The starting design is a 78-residue minibinder that rests its first and fourth helices against a mostly helical face of the target, a sigma factor-like helix-turn-helix DNA-binding protein from Streptomyces lydicus. All structures and binding effects here are computed, and no binder was made or tested.

Target (possibly one domain of the protein): MTASLGYTAFRLLYEDVYLTYAERRLGDRQAASGAVLAAFGALSAVWGEVLSSSSPAAIAWQVLDHAVCAGRPECGTAQGVDALRDVLPAEQADAVLIHRCMGMSVREAAALMGIEESTLAALLRMAERNLPRG

Starting design: MLNFEEALEKFDKIMEEFVEKVIEALEQGKDPKEVAEDVFSDIKDDKELKKIIREYPSMKFQFNMVLRAIELIILRYK

In silico complex, binder last:
Amino acid sequence: MTASLGYTAFRLLYEDVYLTYAERRLGDRQAASGAVLAAFGALSAVWGEVLSSSSPAAIAWQVLDHAVCAGRPECGTAQGVDALRDVLPAEQADAVLIHRCMGMSVREAAALMGIEESTLAALLRMAERNLPRG
Amino acid sequence: MLNFEEALEKFDKIMEEFVEKVIEALEQGKDPKEVAEDVFSDIKDDKELKKIIREYPSMKFQFNMVLRAIELIILRYK
């Protein structure tokens, strides 16, 4: 079996969300597409191991983050594109990006990141304290 | 008892049979709403799937993903 039914289902459901996130992080549609393809390729290769973990969604999210980080230019012309991560810890930046910028509910964002809703809510509250109020 | 890899294979086989039933019903022209109601009831009541999820709770993730994918397949069917 070249791919698990669950992997195929996961990709069907989350590929567009991953693309949207990657595009907002990278500021470039082609770079985002490459990062997402790399992330799903990695997940496909080890899907059984992902499912045997205590938090499959968290592992999948970490794989995407790694692929996005690898896709960033080292001497980038995209200065300021990943601005939230410049001023917030990574998890807080992601919570704000997904919930505020991408418009996903707290429940949806928590499921995407593989964390509890209460943890996401706490991340959002901490982000509000760390950001200048406009 | 089944180890995780054997449980995953059995889980996938059962779910693939449900997916095939959905596709066959849609190809026969059955009402997509009735197809969804019937298949989701059968999947949620399947004793083998329940046993696997009870033994390997992380399989709930795969269960939910496949359910949502089936719903999307039904919604997009022409």

The binder's fourth helix supplies most of the contacts, with Phe61 and Met65 covering a hydrophobic patch around the target's Phe10. From the first helix, binder Phe4 and Leu8 lean on target Leu51. Every mutation is in the binder, and each design is compared with its parent, the best design so far.

## Design 1: L8E

Binder Leu8 lies against target Leu51. What does L8E do?

Prediction: The design binds more weakly. Glu8 still reaches the target's Leu51, but hydrogen bonds from binder Asp12 to target Ser4 and binder Gln62 to target Trp47 disappear. A charged group is probably a poor neighbor for leucine.

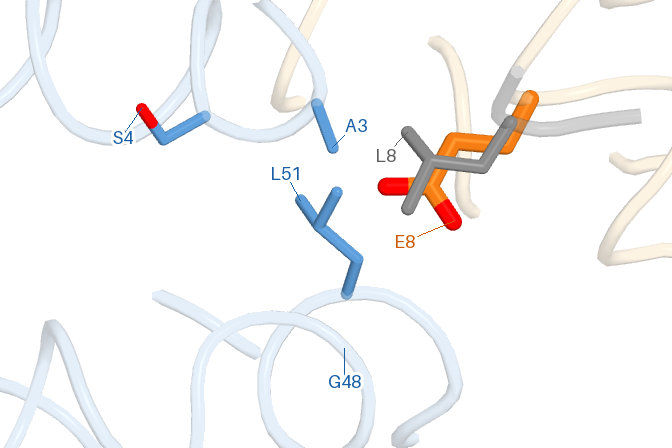
L8E near target Ser4, Gly48 and Leu51, with the old side chain gray, the new one orange and target residues blue. The close-ups each come from a single predicted structure, whose polar contacts are dashed; only those that persist from model to model count as bonds in the text.

## Design 2: L8F and E17G

What if L8F enlarges that same neighbor of target Leu51, while E17G removes a side chain with no lasting target contact?

Prediction: Affinity decreases. Binder Phe8 spreads across target Ser4, Trp47 and Leu51, and Gly17 stays off the interface. The ring may crowd the site, or the flexible glycine may destabilize its helix.

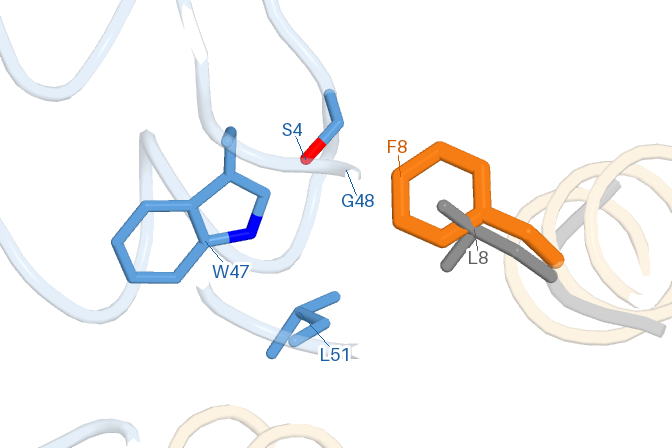
L8F with target Ser4, Trp47, Gly48 and Leu51.

## Design 3: D12E and Q62F

Binder Asp12 hydrogen-bonds to target Ser4. Binder Gln62 bonds to target Ser4 and Trp47 and touches Gly6 and Leu51. How do D12E and Q62F fare?

Prediction: Binding is weaker than the parent's. Neither new residue keeps those bonds. Binder Phe62 meets target Leu5, Gly6 and Leu51, while binder Phe61 loses target Trp47, suggesting that the added ring disturbs nearby packing.

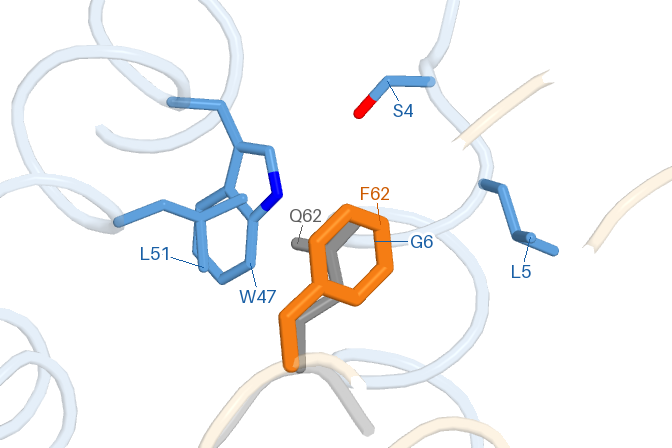
Q62F among target Ser4, Leu5, Gly6, Trp47 and Leu51.

## Design 4: E16S, K47E and V66I

Binder Val66 rests on target Leu5, which binder Glu16 only grazes, and binder Lys47 has no regular partner on the target. What comes of E16S, K47E and V66I?

Prediction: This design binds more tightly and becomes the parent. Binder Ile66 covers target Gly6 as well as Leu5, while Ser16 and Glu47 add no contacts. Isoleucine's extra carbon may fill space beside the glycine, though no mutation is isolated. The gain comes despite losing the hydrogen bonds from binder Asp12 to target Ser4 and binder Gln62 to target Trp47.

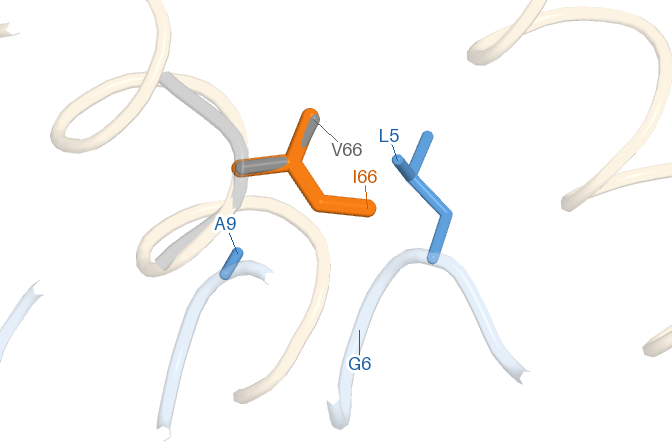
V66I beside target Leu5, Gly6 and Ala9.

## Design 5: M65L

Binder Met65 lies across target Phe10, Leu13 and Tyr14. What happens with M65L?

Prediction: Affinity increases, and Leu65 is carried forward. It keeps target Phe10 and Leu13 and trades Tyr14 for Trp47, to which binder Gln62 bonds again. Branched, less flexible leucine probably fits this hydrophobic patch more snugly.

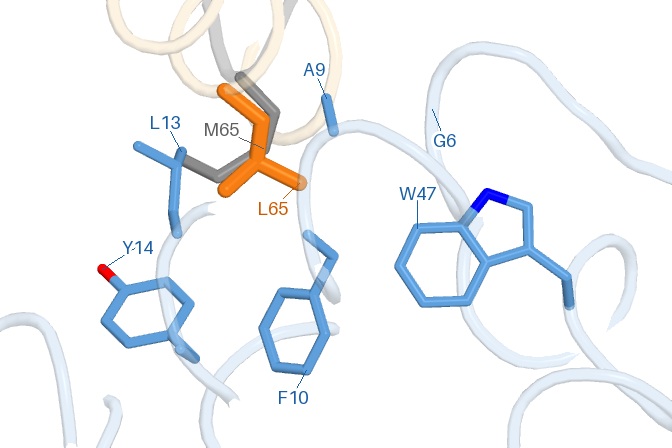
M65L with target Phe10, Leu13, Tyr14 and Trp47.

## Design 6: S58T and L65M

Binder Ser58 hydrogen-bonds to the backbone of target Leu51, and binder Leu65 contacts target Phe10, Leu13 and Trp47. What follows from S58T and L65M?

Prediction: The design binds more weakly. Thr58 preserves the bond, while Met65 shifts from target Trp47 back to Tyr14. Given design 5, the methionine is the likelier cause.

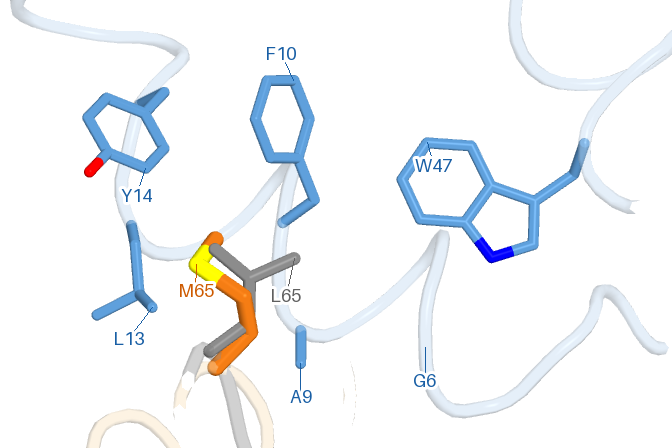
L65M with target Phe10, Leu13, Tyr14 and Trp47.

## Design 7: F4D, L8I and D12E

Binder Phe4 covers target Gly48, Leu51 and Ser52, binder Leu8 adjoins that leucine, and binder Asp12 skims target residues 4 to 6. What do F4D, L8I and D12E change?

Prediction: Affinity stays about level, and the parent is retained. Binder Asp4 and Ile8 leave the target, Glu12 remains peripheral, and Ser58 and Gln62 lose their hydrogen bonds. New fourth-helix contacts may compensate, including binder Ile73 with target Leu12 and a salt bridge from binder Arg76 to target Asp16.

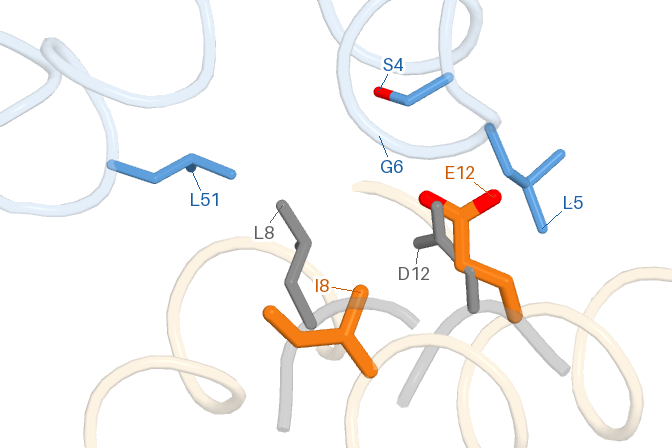
D12E and L8I near target Ser4, Leu5, Gly6 and Leu51.

## Design 8: Q62F, L65A and R76E

Binder Gln62 and Leu65 both engage target Trp47 and nearby residues, while binder Arg76 brushes target Leu12. What is the effect of Q62F, L65A and R76E?

Prediction: Affinity decreases sharply, and the complex is too uncertain for contacts to be assigned. Adding a ring at 62 while shrinking 65 may spoil the central fit, and the charge reversal could contribute.

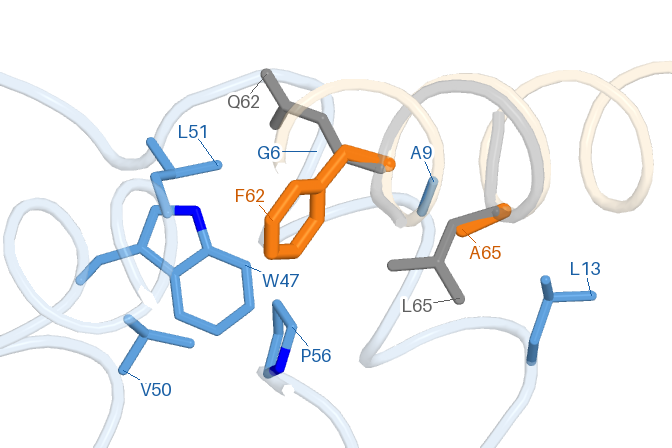
Q62F and L65A near target Gly6, Leu13, Trp47 and Leu51.

## Design 9: L8M and L65A

What if L8M alters the binder's contact with target Leu51, and L65A shortens the side chain lying on target Phe10, Leu13 and Trp47?

Prediction: Weaker binding results. Binder Met8 touches target Gly48 and Leu51, but Ala65 reaches only target Ala9, and binder Arg68 loses its bond to target Tyr14. Alanine is probably too small to cover the patch.

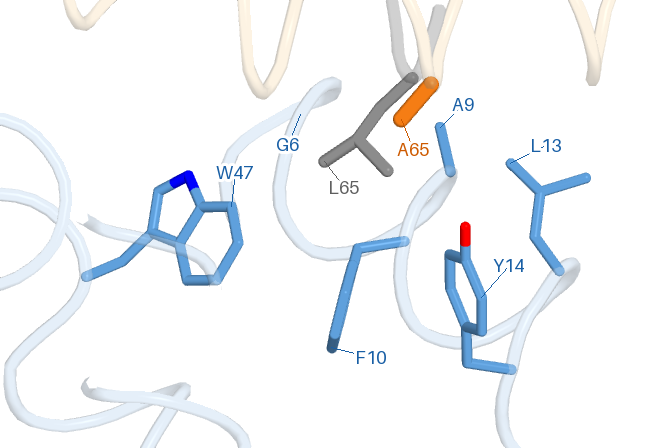
L65A with target Ala9, Phe10, Leu13 and Trp47.

## Design 10: D12L, S58Q and F61Q

Binder Phe61 nestles among target Phe10, Trp47, Pro56 and Ala57. Binder Ser58 bonds to the target backbone, and binder Asp12 makes only glancing contact. Where do D12L, S58Q and F61Q lead?

Prediction: The design binds far more weakly, with no dependable placement on the target. Putting a polar amide in the ring's hydrophobic pocket is a plausible cause, though the other mutations may share responsibility.

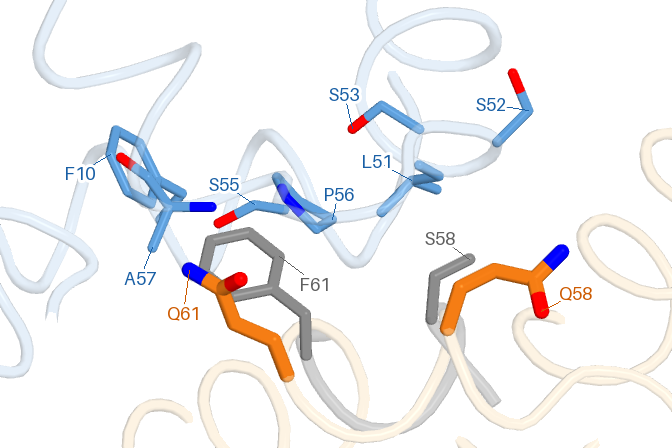
F61Q and S58Q, laid onto the parent's pose, near target Phe10, Leu51, Pro56 and Ala57.

## Design 11: V19Y, S58R and F61Q

Binder Val19 sits just within reach of target Leu5. How does V19Y fare with S58R and F61Q, which replace the bond to target Leu51 and the ring beside target Phe10?

Prediction: Affinity falls steeply. Binder Tyr19 settles against target Leu5, but Arg58 merely grazes target Ser52, and Gln61 target Pro56. One peripheral contact apparently cannot replace both the pocket packing and the backbone bond.

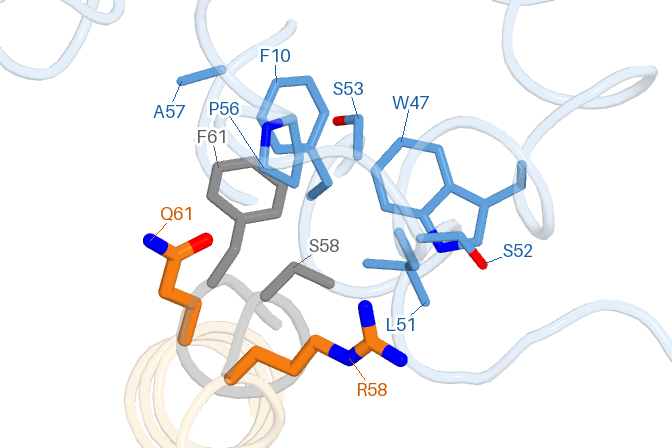
F61Q and S58R with target Phe10, Trp47, Ser52 and Pro56.

## Design 12: S16A and Q62R

Binder Ser16 lightly touches target Leu5, while binder Gln62 lies against target Gly6 and Leu51 and bonds to Trp47. What do S16A and Q62R bring?

Prediction: Binding is much weaker, and no reliable arrangement of the complex emerges. Arginine is the likelier cause, since it brings length and charge to a largely nonpolar spot.

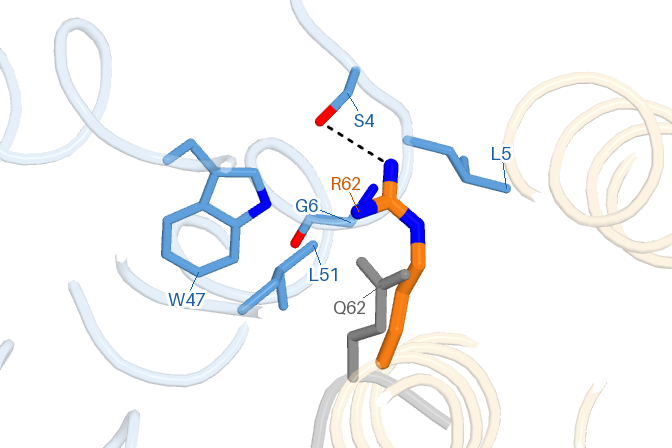
Q62R among target Ser4, Gly6, Trp47 and Leu51.

## Design 13: F4W and A69I

Binder Phe4 rests on target Gly48, Leu51 and Ser52, and binder Ala69 touches only target Ala9. What happens when F4W and A69I enlarge both?

Prediction: The design binds more tightly and takes over as parent. Binder Trp4 keeps target Leu51 and Ser52 and, through its ring NH, can bond to the Gly48 backbone. Binder Ile69 spans target Ala9, Leu12 and Leu13. Either gain could outweigh the losses, which include the bond from binder Arg68 to target Tyr14 and the contact of binder Leu65 with target Trp47.

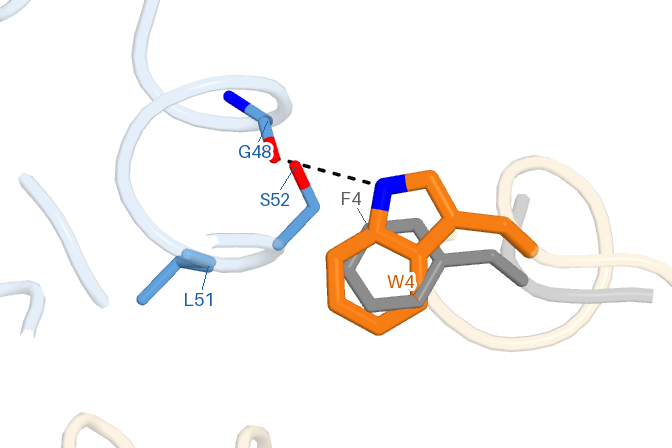
F4W against target Gly48, Leu51 and Ser52.

## Design 14: L8F, I66V and I69A

Binder Leu8 now only skims target Gly48 and Leu51. Binder Ile66 covers target Leu5 and Gly6, and binder Ile69 covers target Ala9, Leu12 and Leu13. What do L8F, I66V and I69A do?

Prediction: Affinity decreases. Binder Val66 keeps only target Leu5, and Ala69 only target Ala9. Binder Phe8 reaches target Ser4, Trp47 and Leu51, while binder Trp4 loses its backbone bond. Thinner packing along the fourth helix, crowding by Phe8, or both could explain the drop.

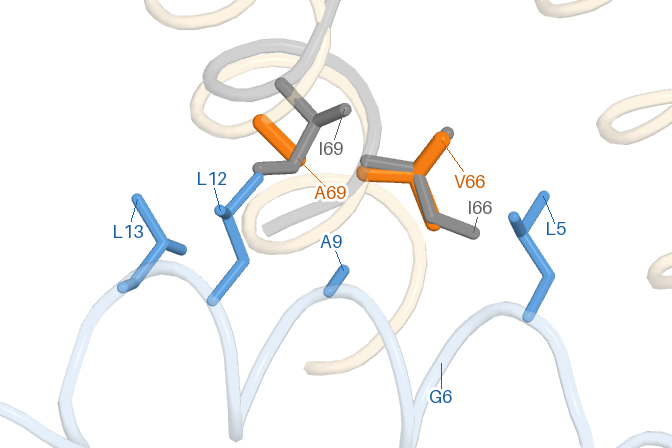
I69A and I66V along target Leu5, Gly6, Ala9, Leu12 and Leu13.

## Design 15: W4E, F61Q and L72M

Binder Trp4 bonds to target Gly48, binder Phe61 occupies the pocket by target Pro56, and binder Leu72 brushes target Leu13. What results from W4E, F61Q and L72M?

Prediction: The design binds far more weakly, and its position on the target is uncertain. Design 7 tolerated an acid at binder position 4, whereas every design with F61Q fares badly, so suspicion falls mainly on the loss of Phe61.

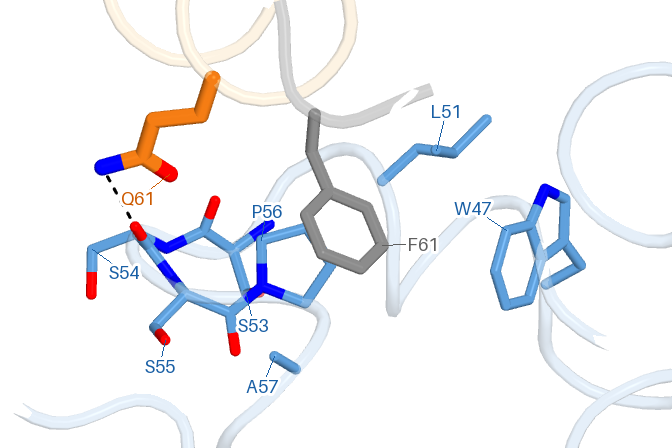
F61Q near target Trp47, Leu51, Pro56 and Ala57.

## Design 16: Q62A

Binder Gln62 touches target Gly6 and Leu51 and hydrogen-bonds to Trp47. What does Q62A alone do?

Prediction: Affinity is essentially unchanged, and the parent keeps Gln62. Ala62 contacts only target Leu51, and binder Asp12 moves its bond from the target's Leu5 backbone to Ser4. The glutamine's bond seems dispensable, so bulk or charge better explains the earlier results with phenylalanine and arginine.

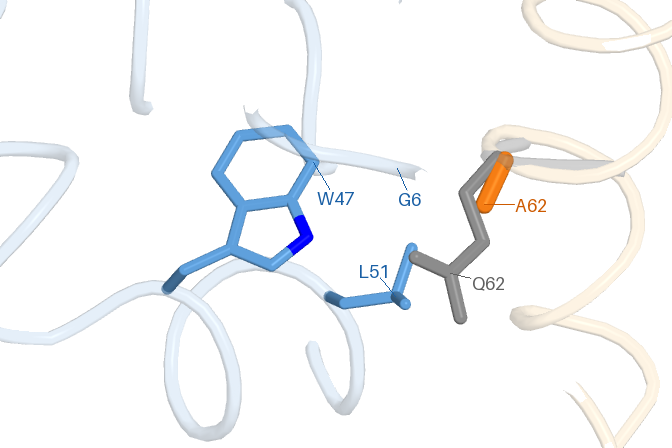
Q62A with target Gly6, Trp47 and Leu51.

## Design 17: S16G, I66N and L72F

Binder Ile66 lies on target Leu5 and Gly6, while binder Ser16 and Leu72 graze target Leu5 and Leu13, respectively. How do S16G, I66N and L72F fare?

Prediction: A large decrease in affinity follows. Binder Asn66 hardly meets the target, Gly16 stays marginal, and Phe72 makes no lasting contact. Polar asparagine probably suits target Leu5 poorly, and glycine may also loosen the binder's first helix.

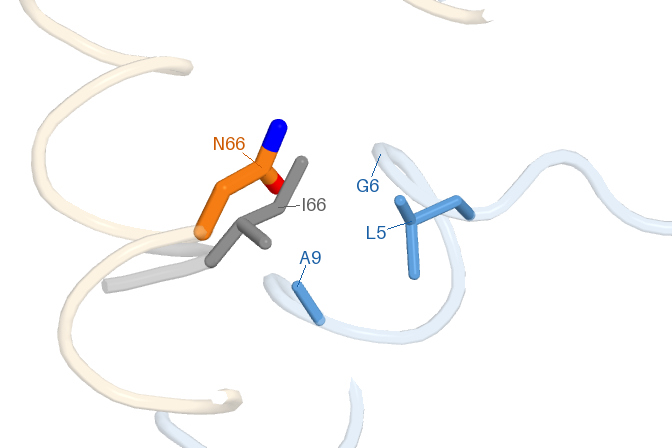
I66N beside target Leu5, Gly6 and Ala9.

## What the target wants from a binder

Design 13 is the best overall, carrying F4W, E16S, K47E, M65L, V66I and A69I. It is predicted to bind far more tightly than the starting design, and its interface is modelled with confidence.

Final design: MLNWEEALEKFDKIMSEFVEKVIEALEQGKDPKEVAEDVFSDIKDDEELKKIIREYPSMKFQFNLILRIIELIILRYK

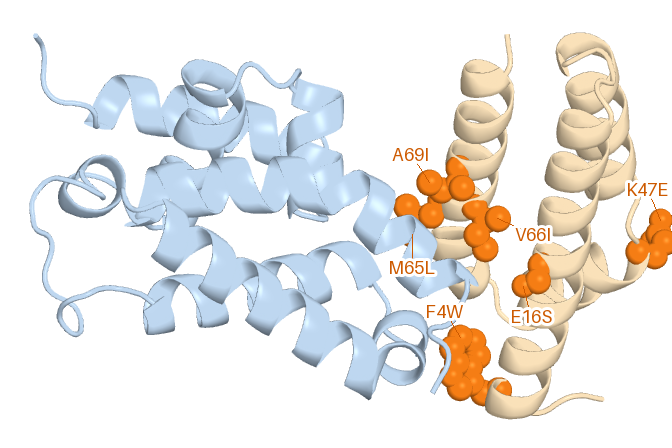
The final complex, with the target pale blue, the binder pale orange and side chains that differ from the start as orange spheres.

The predictions favor a hydrophobic stripe along the binder's fourth helix: phenylalanine at 61 for the pocket of target Phe10, Trp47, Pro56 and Ala57, leucine at 65 against target Phe10 and Leu13, isoleucine at 66 over target Leu5 and Gly6, and isoleucine at 69 across target Ala9, Leu12 and Leu13. Of these, only Leu65 is supported by a mutation made alone.

Around target Leu51, they favor serine at binder position 58 for the backbone bond, glutamine or alanine at 62, and leucine at 8. Tryptophan at binder position 4 adds a bond to target Gly48, although that corner appears more forgiving.

They disfavor glutamate at binder position 8 and, judging from combined mutations, polar residues at 61 or 66, alanine at 65, long side chains at 58, phenylalanine at 8, and phenylalanine or arginine at 62. Overall, well-fitted hydrophobic packing appears to matter more to predicted affinity than keeping any one hydrogen bond.